# Side-chain replacements in a nanobody against a DNA methyltransferase

The target is a DNA (cytosine-5-)-methyltransferase from Flavobacteriales, or possibly one domain of it.

Target sequence: MFKSFREKQAQIIENTDPDRIYIENIRSFFNIPTRWAKFLCKLAVRQGIFRKKFAVECKNENCNRIIKVYDNEEEIPTDLSCLTCELEGQTDFSFKTKDLNIVEYYQYIENGNTKTS

Starting nanobody, numbered sequentially along the chain: QVQLQESGGGLVQAGGSLRLSCAASERITSFVIMGWYRQAPGKEREFVATISDGGDTDYADSVKGRFTISRDNAKNTVYLQMNSLKPEDTAVYYCAAIELLRYGFVQYWGQGTQVTVSS

In silico complex, binder last:
């Protein structure tokens, strides 16, 4: 009983894709101000429960696909090429990363496994 | 196993004051966030106030300036001081706490205490 109850409460991410957790998912689930949802996410990353991701989006209006996903902001190069746009024959497929949208999200680390670089 | 018990609810005249208490069965320093929520009849549960383990607070706009959340770690208790009460503050008030465990976040709820503000 107690073990099952704790497991259900620890499954708060069941209503969210564990590979793509956004701050809004945490905010909505706990019904707390956004700054606390951000705080909880930072705390979860520090404790190895979440891993933060940086997804860089293509800026071509007909694409908007994710070019690449990074684990650290420092790993994002200053220039990126969108393979999808390149294969589709678009004139512009290389961009300065400064001009691109970077979307932050989190992934749940299942079973407490620690990710090593 | 974590138990939260609210007390201090009751009937009060508009403009009056009440102080709600939430006693925890564990040290409240174990919770990263504690707070108060309320649910009026026919409405969804809404955020009222939070306090972090570091003492930072936040409030819903509807109660800001009238309600004060505080904590007493020695008594394992979180308080909600409610001043200048209005009939629209009438609700069941729930204490909640969020703990971070190895496996994720866990949220605990109290059973609630009724606050009724008469005109």
């Amino acid at each position: 009983m107690f073990k099952s109850f704790r497991e259900k409460q620890a499954q708060i991410i069941e209503n969210t894709d564990p590979d793509r957790i956004y701050i809004e998912n945490i905010r909505s689930f706990f019904n707390i101000p956004t700054r606390w949802a951000k705080f909880l996410c930072k705390l979860a990353v520090r404790q190895g429960i979440f891993r933060k991701k940086f997804a860089v989006e293509c800026k071509n209006e007909n694409c908007n696909r994710i070019i690449k996903v990074y684990d650290n902001e420092e790993e994002i190069p200053t220039d990126l090429s969108c393979l999808t746009c390149e294969l589709e024959g678009q004139t512009d497929f290389s961009f300065k990363t400064k001009d691109l949208n970077i979307v932050e999200y989190y992934q749940y680390i299942e079973n407490g496994n620690t990710k090593t670089s | 196993q974590v138990q939260l018990q609210e007390s201090g609810g009751g009937l009060v005249q508009a403009g009056g004051s009440l102080r709600l208490s939430c006693a925890a069965s564990e040290r409240i320093t174990s919770f990263v966030i504690m707070g108060w929520y309320r649910q009026a009849p026919g409405k969804e549960r809404e955020f009222v106030a939070t306090i972090s383990d570091g003492g930072d607070t936040d409030y819903a706009d509807s109660v800001k300036g009238r309600f004060t959340i505080s904590r007493d770690n020695a008594k394992n208790t979180v308080y909600l001081q409610m001043n200048s009460l209005k009939p629209e503050d009438t609700a069941v008030y729930y204490c909640a706490a969020i703990e971070l465990l190895r496996y994720g976040f866990v949220q605990y709820w109290g059973q609630g205490t009724q606050v009724t503000v008469s005109s």

All structures and binding outcomes here are predicted by computation, and none is measured in an experiment.

Trial 1. The starting nanobody is the parent, meaning the best design so far, on which a replacement is made and judged. It receives arginine in place of Ile33, a CDR1 residue that rests against the target's Trp36, Phe39 and Leu40. The variant ranks far lower than the parent and is set aside. No reliable binding arrangement emerges, probably because a long, charged side chain is costly to bury among three hydrophobic ones.

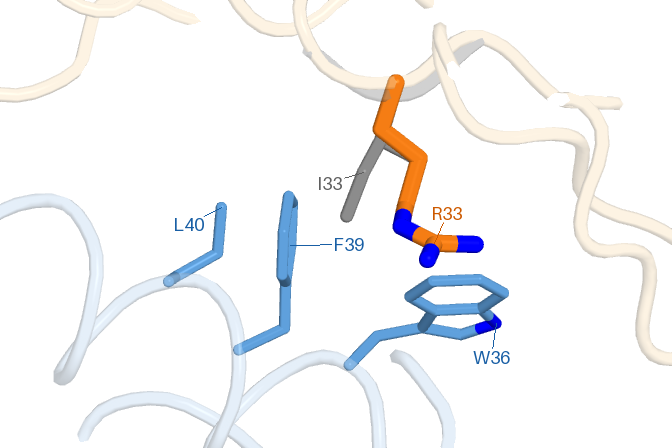
Arginine (orange) in place of Ile33 (gray), with the variant laid onto the parent's pose and the target's Trp36, Phe39 and Leu40 in blue. Dashes in these pictures mark polar contacts in a single prediction; a bond that most other predictions lack is treated as absent in the text.

Trial 2. Valine goes in place of Phe105 in CDR3, whose ring contacts the target's Phe30, Leu40 and Ala44. The replacement is predicted to destabilize the complex. The variant cannot be placed with confidence, so its contacts are unknown. Valine is hydrophobic, but it may be too short to fill the space the ring occupies.

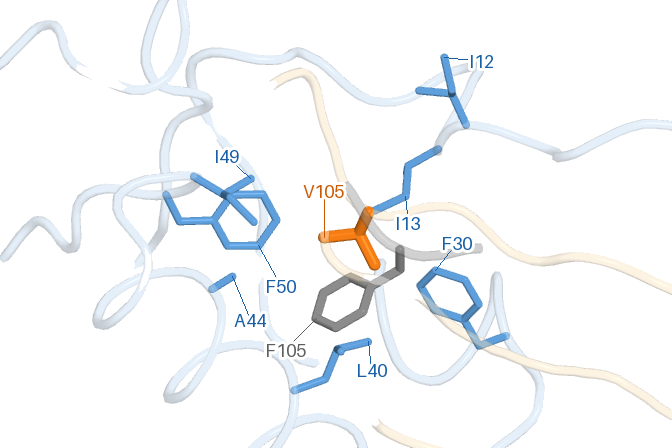
Valine in place of Phe105, with target residues including Phe30, Leu40, Ala44 and Phe50.

Trial 3. Isoleucine in place of Phe105 alters the same contact with the target's Phe30, Leu40 and Ala44. This variant scores about level with the parent, which is retained. Isoleucine lies against the target's Phe30 and Phe50. With one more carbon than valine, it seems to supply enough nonpolar bulk to stand in for the ring.

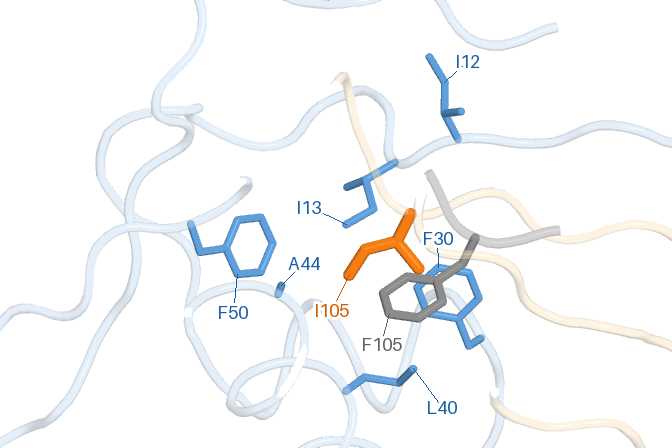
Isoleucine in place of Phe105, with target residues including Phe30, Leu40, Ala44 and Phe50.

Trial 4. The nanobody takes arginine in place of Phe105, again beside the target's Phe30, Leu40 and Ala44. The modelled interaction gets weaker, and the binding geometry is uncertain. Arginine has ample length, so the likely difficulty is its charge in these nonpolar surroundings.

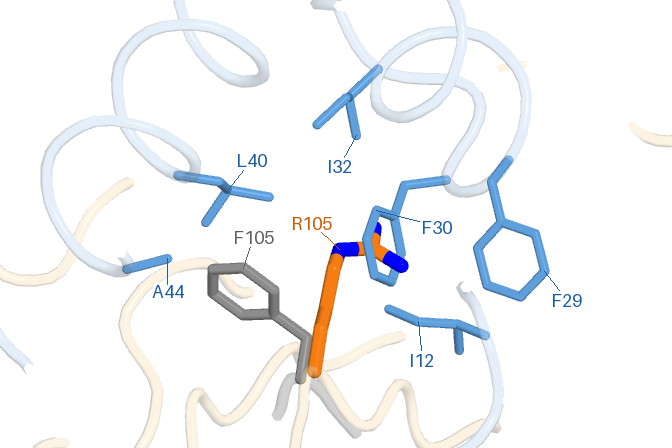
Arginine in place of Phe105, laid onto the parent's pose, with target residues including Phe30, Leu40 and Ala44.

Trial 5. Leucine is tried in place of Tyr103, a CDR3 residue whose backbone forms a hydrogen bond to the target's Tyr108. The ranking is essentially unchanged, and the parent stays. Leucine only grazes the target's Ala10 and Tyr108, while the nanobody's Leu100 gains a contact with the target's Ala44. The tyrosine ring appears dispensable.

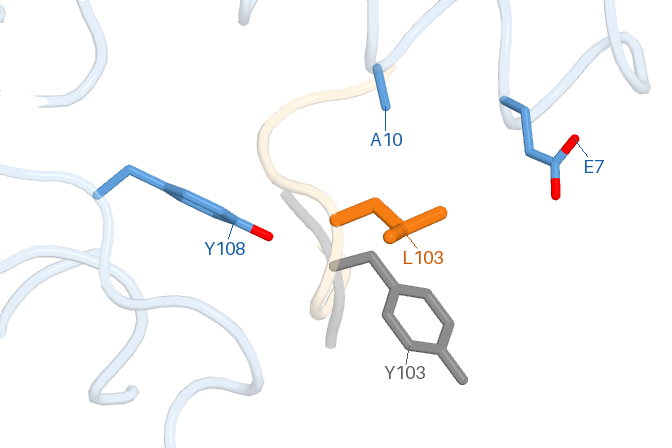
Leucine in place of Tyr103, with the target's Glu7, Ala10 and Tyr108.

Trial 6. In CDR2, methionine goes in place of Asp53, which only brushes the target's Phe39. The complex is predicted to be about as stable as before, and the replacement is not kept. Methionine finds no lasting partner, and the nanobody's Ile33 loses its contact with the target's Phe39. Added hydrophobicity presumably earns little unless it settles against the target.

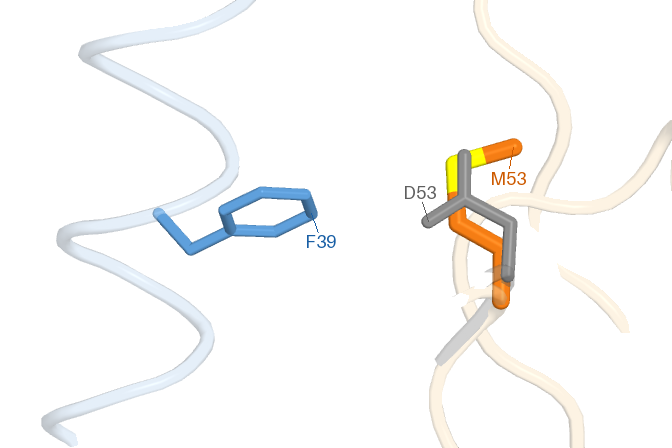
Methionine in place of Asp53, with the target's Phe39.

Trial 7. Phenylalanine stands in place of the nanobody's own Tyr108, a CDR3 residue with no consistent target contact. The variant ranks alongside the parent, so tyrosine remains. Phenylalanine makes no consistent contact either, which suggests that the hydroxyl group it lacks matters little to this interface.

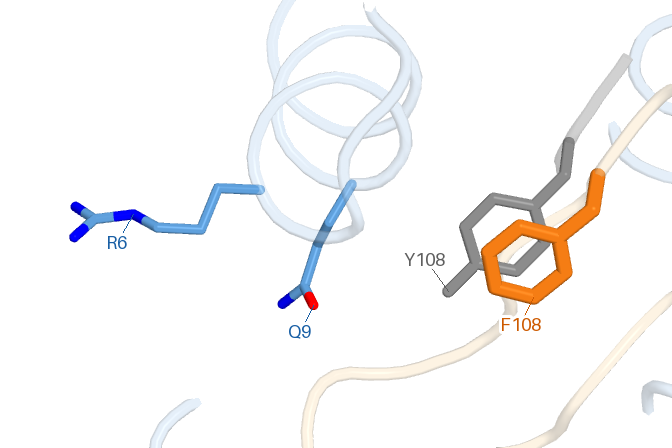
Phenylalanine in place of the nanobody's Tyr108, with the target's Arg6 and Gln9.

Trial 8. Serine is tried in place of Tyr103, the CDR3 residue bonded through its backbone to the target's Tyr108. The variant scores above the parent and becomes the new parent. Serine lightly touches the target's Gln11, Ile13 and Tyr108, and the nanobody's Leu100 now reaches the target's Ala44. Leucine at 103 brings that same Ala44 contact without a gain, so the contacts alone do not explain the result. A small polar residue may suit this part of the loop better than either bulky one.

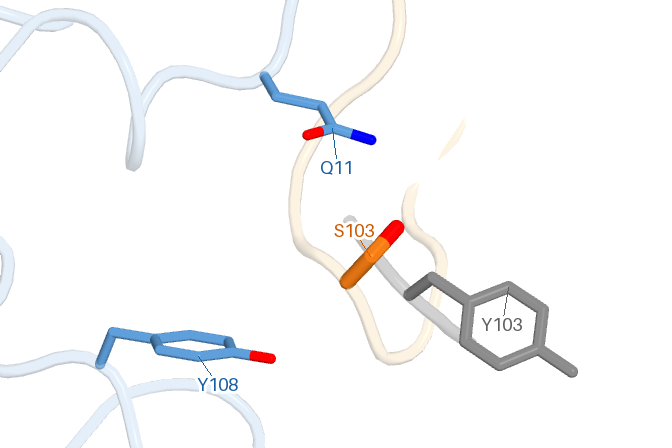
Serine in place of Tyr103, with the target's Gln11 and Tyr108.

Trial 9. The parent, now carrying Ser103, receives glutamate in place of Asp58. This CDR2 aspartate lies against the target's Pro33, Arg35 and Trp36 and forms a salt bridge with Arg35. The modelled interaction holds about steady, and the parent is unchanged. Glutamate preserves the salt bridge and the packing with Pro33 and Trp36, so its extra methylene group seems to be accommodated without benefit.

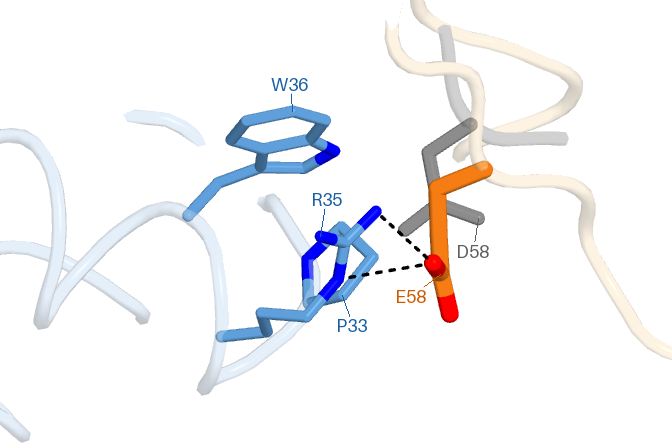
Glutamate in place of Asp58, with the target's Pro33, Arg35 and Trp36.

Trial 10. Tyrosine goes in place of Arg102 in CDR3, whose backbone in this parent forms a hydrogen bond to the target's Tyr108. The variant ranks lower. The new tyrosine leans on the target's Asn111 instead, and the nanobody's Leu100 loses the target's Ala44. The loss of a backbone bond suggests that the new side chain changes how the loop lies.

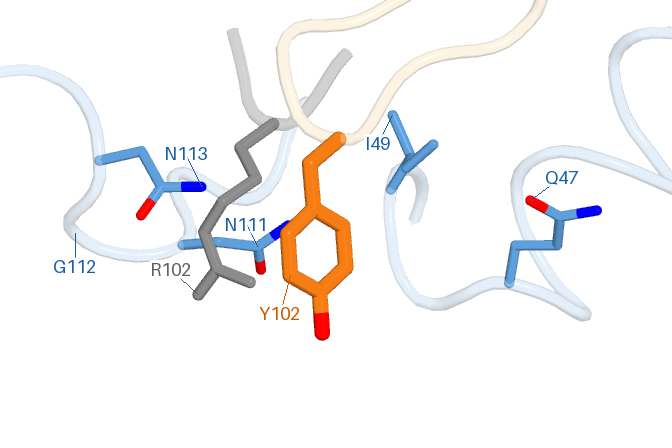
Tyrosine in place of Arg102, with target residues including Gln47, Ile49 and Asn111.

Trial 11. In CDR1, proline goes in place of Val32, which contacts the target's Leu40 and Leu43. The variant scores about the same as the parent and is not carried forward. Proline keeps both contacts and adds the target's Phe39, while the nanobody's Asp58 stops packing against the target's Arg35. Either compact, nonpolar residue appears to fit against this target helix.

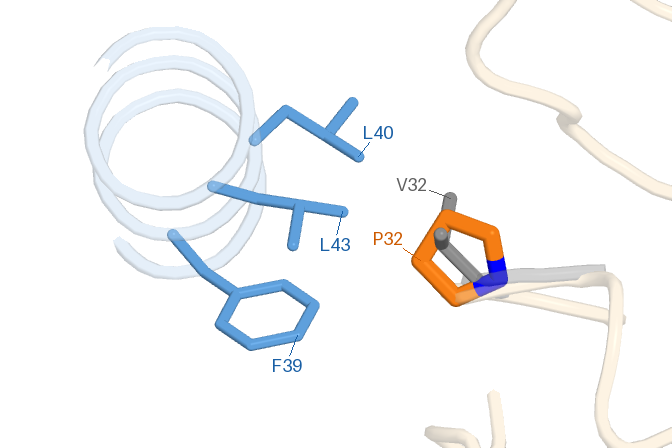
Proline in place of Val32, with the target's Phe39, Leu40 and Leu43.

Trial 12. The nanobody takes arginine in place of Gln107, a CDR3 residue resting on the target's Phe30. Predicted stability hardly changes, and glutamine is retained. Arginine maintains the packing and forms hydrogen bonds to the backbone of the target's Phe29 and Phe30. Those bonds may only repay the cost of removing water from a charged group and fixing a flexible chain.

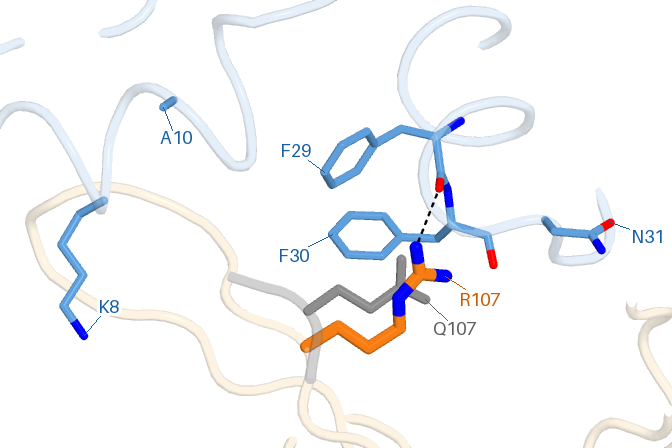
Arginine in place of Gln107, with target residues including Phe29, Phe30 and Asn31.

Trial 13. Tyrosine stands in place of Leu101, a CDR3 residue in glancing contact with the target's Ile49. This variant scores below the parent. Tyrosine touches Ile49 just as lightly, but the neighbouring Leu100 loses its contact with the target's Ala44. The larger side chain may disturb the loop while adding no packing of its own.

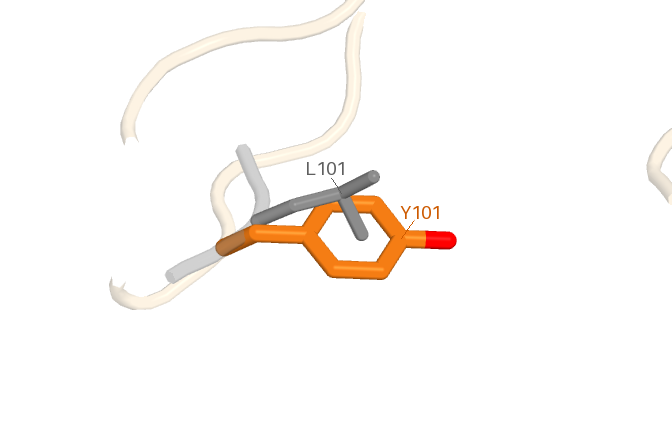
Tyrosine in place of Leu101, with no target residue near enough to be drawn.

Trial 14. Valine is tried in place of Arg102, whose backbone bonds to the target's Tyr108. The modelled interaction gets weaker. Valine only skims the target's Ile49 and Asn113, and the nanobody shifts on the target. Both valine and tyrosine forfeit the hydrogen bond, so arginine plausibly supports a loop shape that allows it.

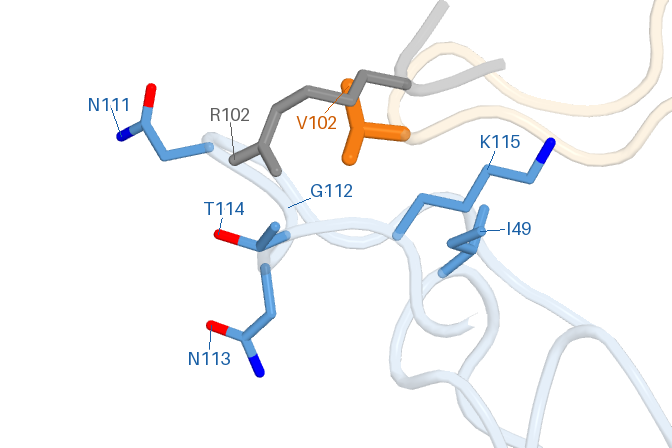
Valine in place of Arg102, with target residues including Ile49, Asn111 and Asn113.

Trial 15. The Ser103 parent receives arginine in place of Phe105, whose ring here contacts the target's Phe30, Leu40, Ala44 and Phe50. The replacement is predicted to destabilize the complex greatly, and no dependable placement is found. As in trial 4, the likely cause is a charge introduced into a hydrophobic pocket.

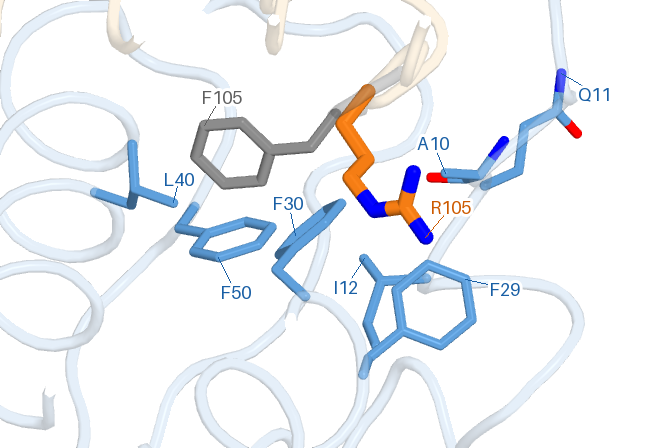
Arginine in place of Phe105, laid onto the Ser103 parent's pose, with target residues including Phe30, Leu40 and Phe50.

Trial 16. Glycine goes in place of Asp58, which forms a salt bridge with the target's Arg35 and also contacts its Pro33 and Trp36. The replacement is predicted to stabilize the complex, and this variant becomes the parent. Glycine scarcely reaches Arg35 and Trp36, and the nanobody's framework Tyr37 loses its hydrogen bond to the backbone of the target's Asn31. These losses do not explain the gain. The nanobody's Asp56 pairs with Arg35 in this variant, so an acid at 58 may be unnecessary, and glycine may let CDR2 settle more easily.

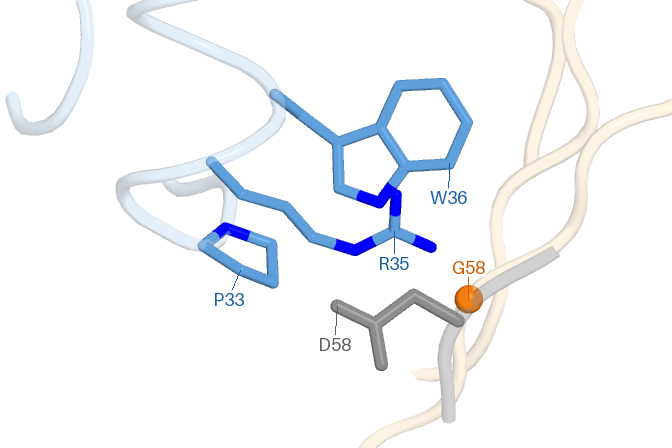
Glycine in place of Asp58, with the target's Pro33, Arg35 and Trp36.

Trial 17. The parent, now carrying Gly58 and Ser103, receives phenylalanine in place of Leu100. This CDR3 leucine sits against the target's Leu43, Ala44, Gln47 and Ile49. The variant ranks far lower. Phenylalanine touches the same residues, but the nanobody moves, and its Thr50 loses contact with the target's Trp36. The rigid ring probably fits only by displacing the rest of the interface.

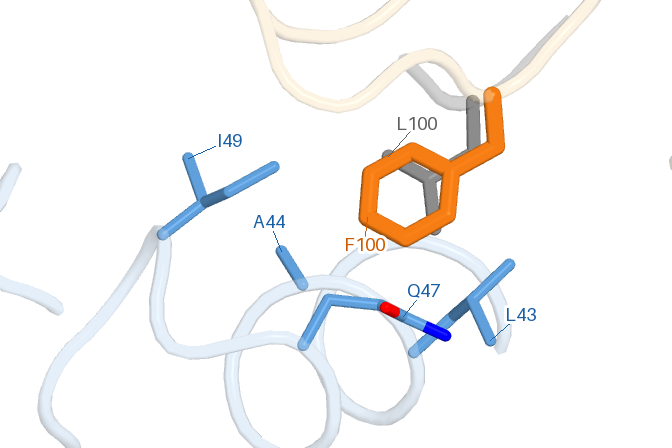
Phenylalanine in place of Leu100, with the parent laid onto the new pose beside the target's Leu43, Ala44, Gln47 and Ile49.

The best design is that of trial 16, with serine in place of Tyr103 and glycine in place of Asp58. It ranks far higher than the starting nanobody, and its interface is predicted with moderate confidence.

Final sequence: QVQLQESGGGLVQAGGSLRLSCAASERITSFVIMGWYRQAPGKEREFVATISDGGDTGYADSVKGRFTISRDNAKNTVYLQMNSLKPEDTAVYYCAAIELLRSGFVQYWGQGTQVTVSS

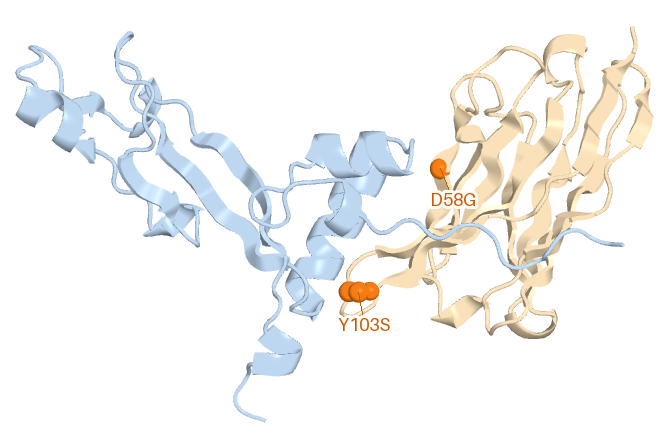
The whole final complex, with the target in pale blue, the nanobody in pale orange and the side chains that differ from the start as orange spheres.

Against this target, the predictions favor nonpolar side chains of matched size over its Phe30 and the helical face from Trp36 to Ala44. The nanobody's positions 33, 100 and 105 appear to carry this interface. Isoleucine suits 33, leucine suits 100, and 105 needs a substantial hydrophobic residue, either phenylalanine or isoleucine. Position 32 accepts valine or proline. Around this core, the nanobody's Thr50, Ser52 and Asp56 cover the target's Trp36, and framework residues meet the target from Phe30 to Pro33, although no trial varies these positions.

At the edges, the predictions favor glycine at 58 and serine at 103, with Leu101 and Arg102 retained. They disfavor arginine at 33 or 105, a side chain as small as valine at 105, the aromatic replacements tried at 100 to 102, and valine at 102. Extra hydrogen bonds from 107 bring no predicted advantage, and a salt bridge from 58 is not required.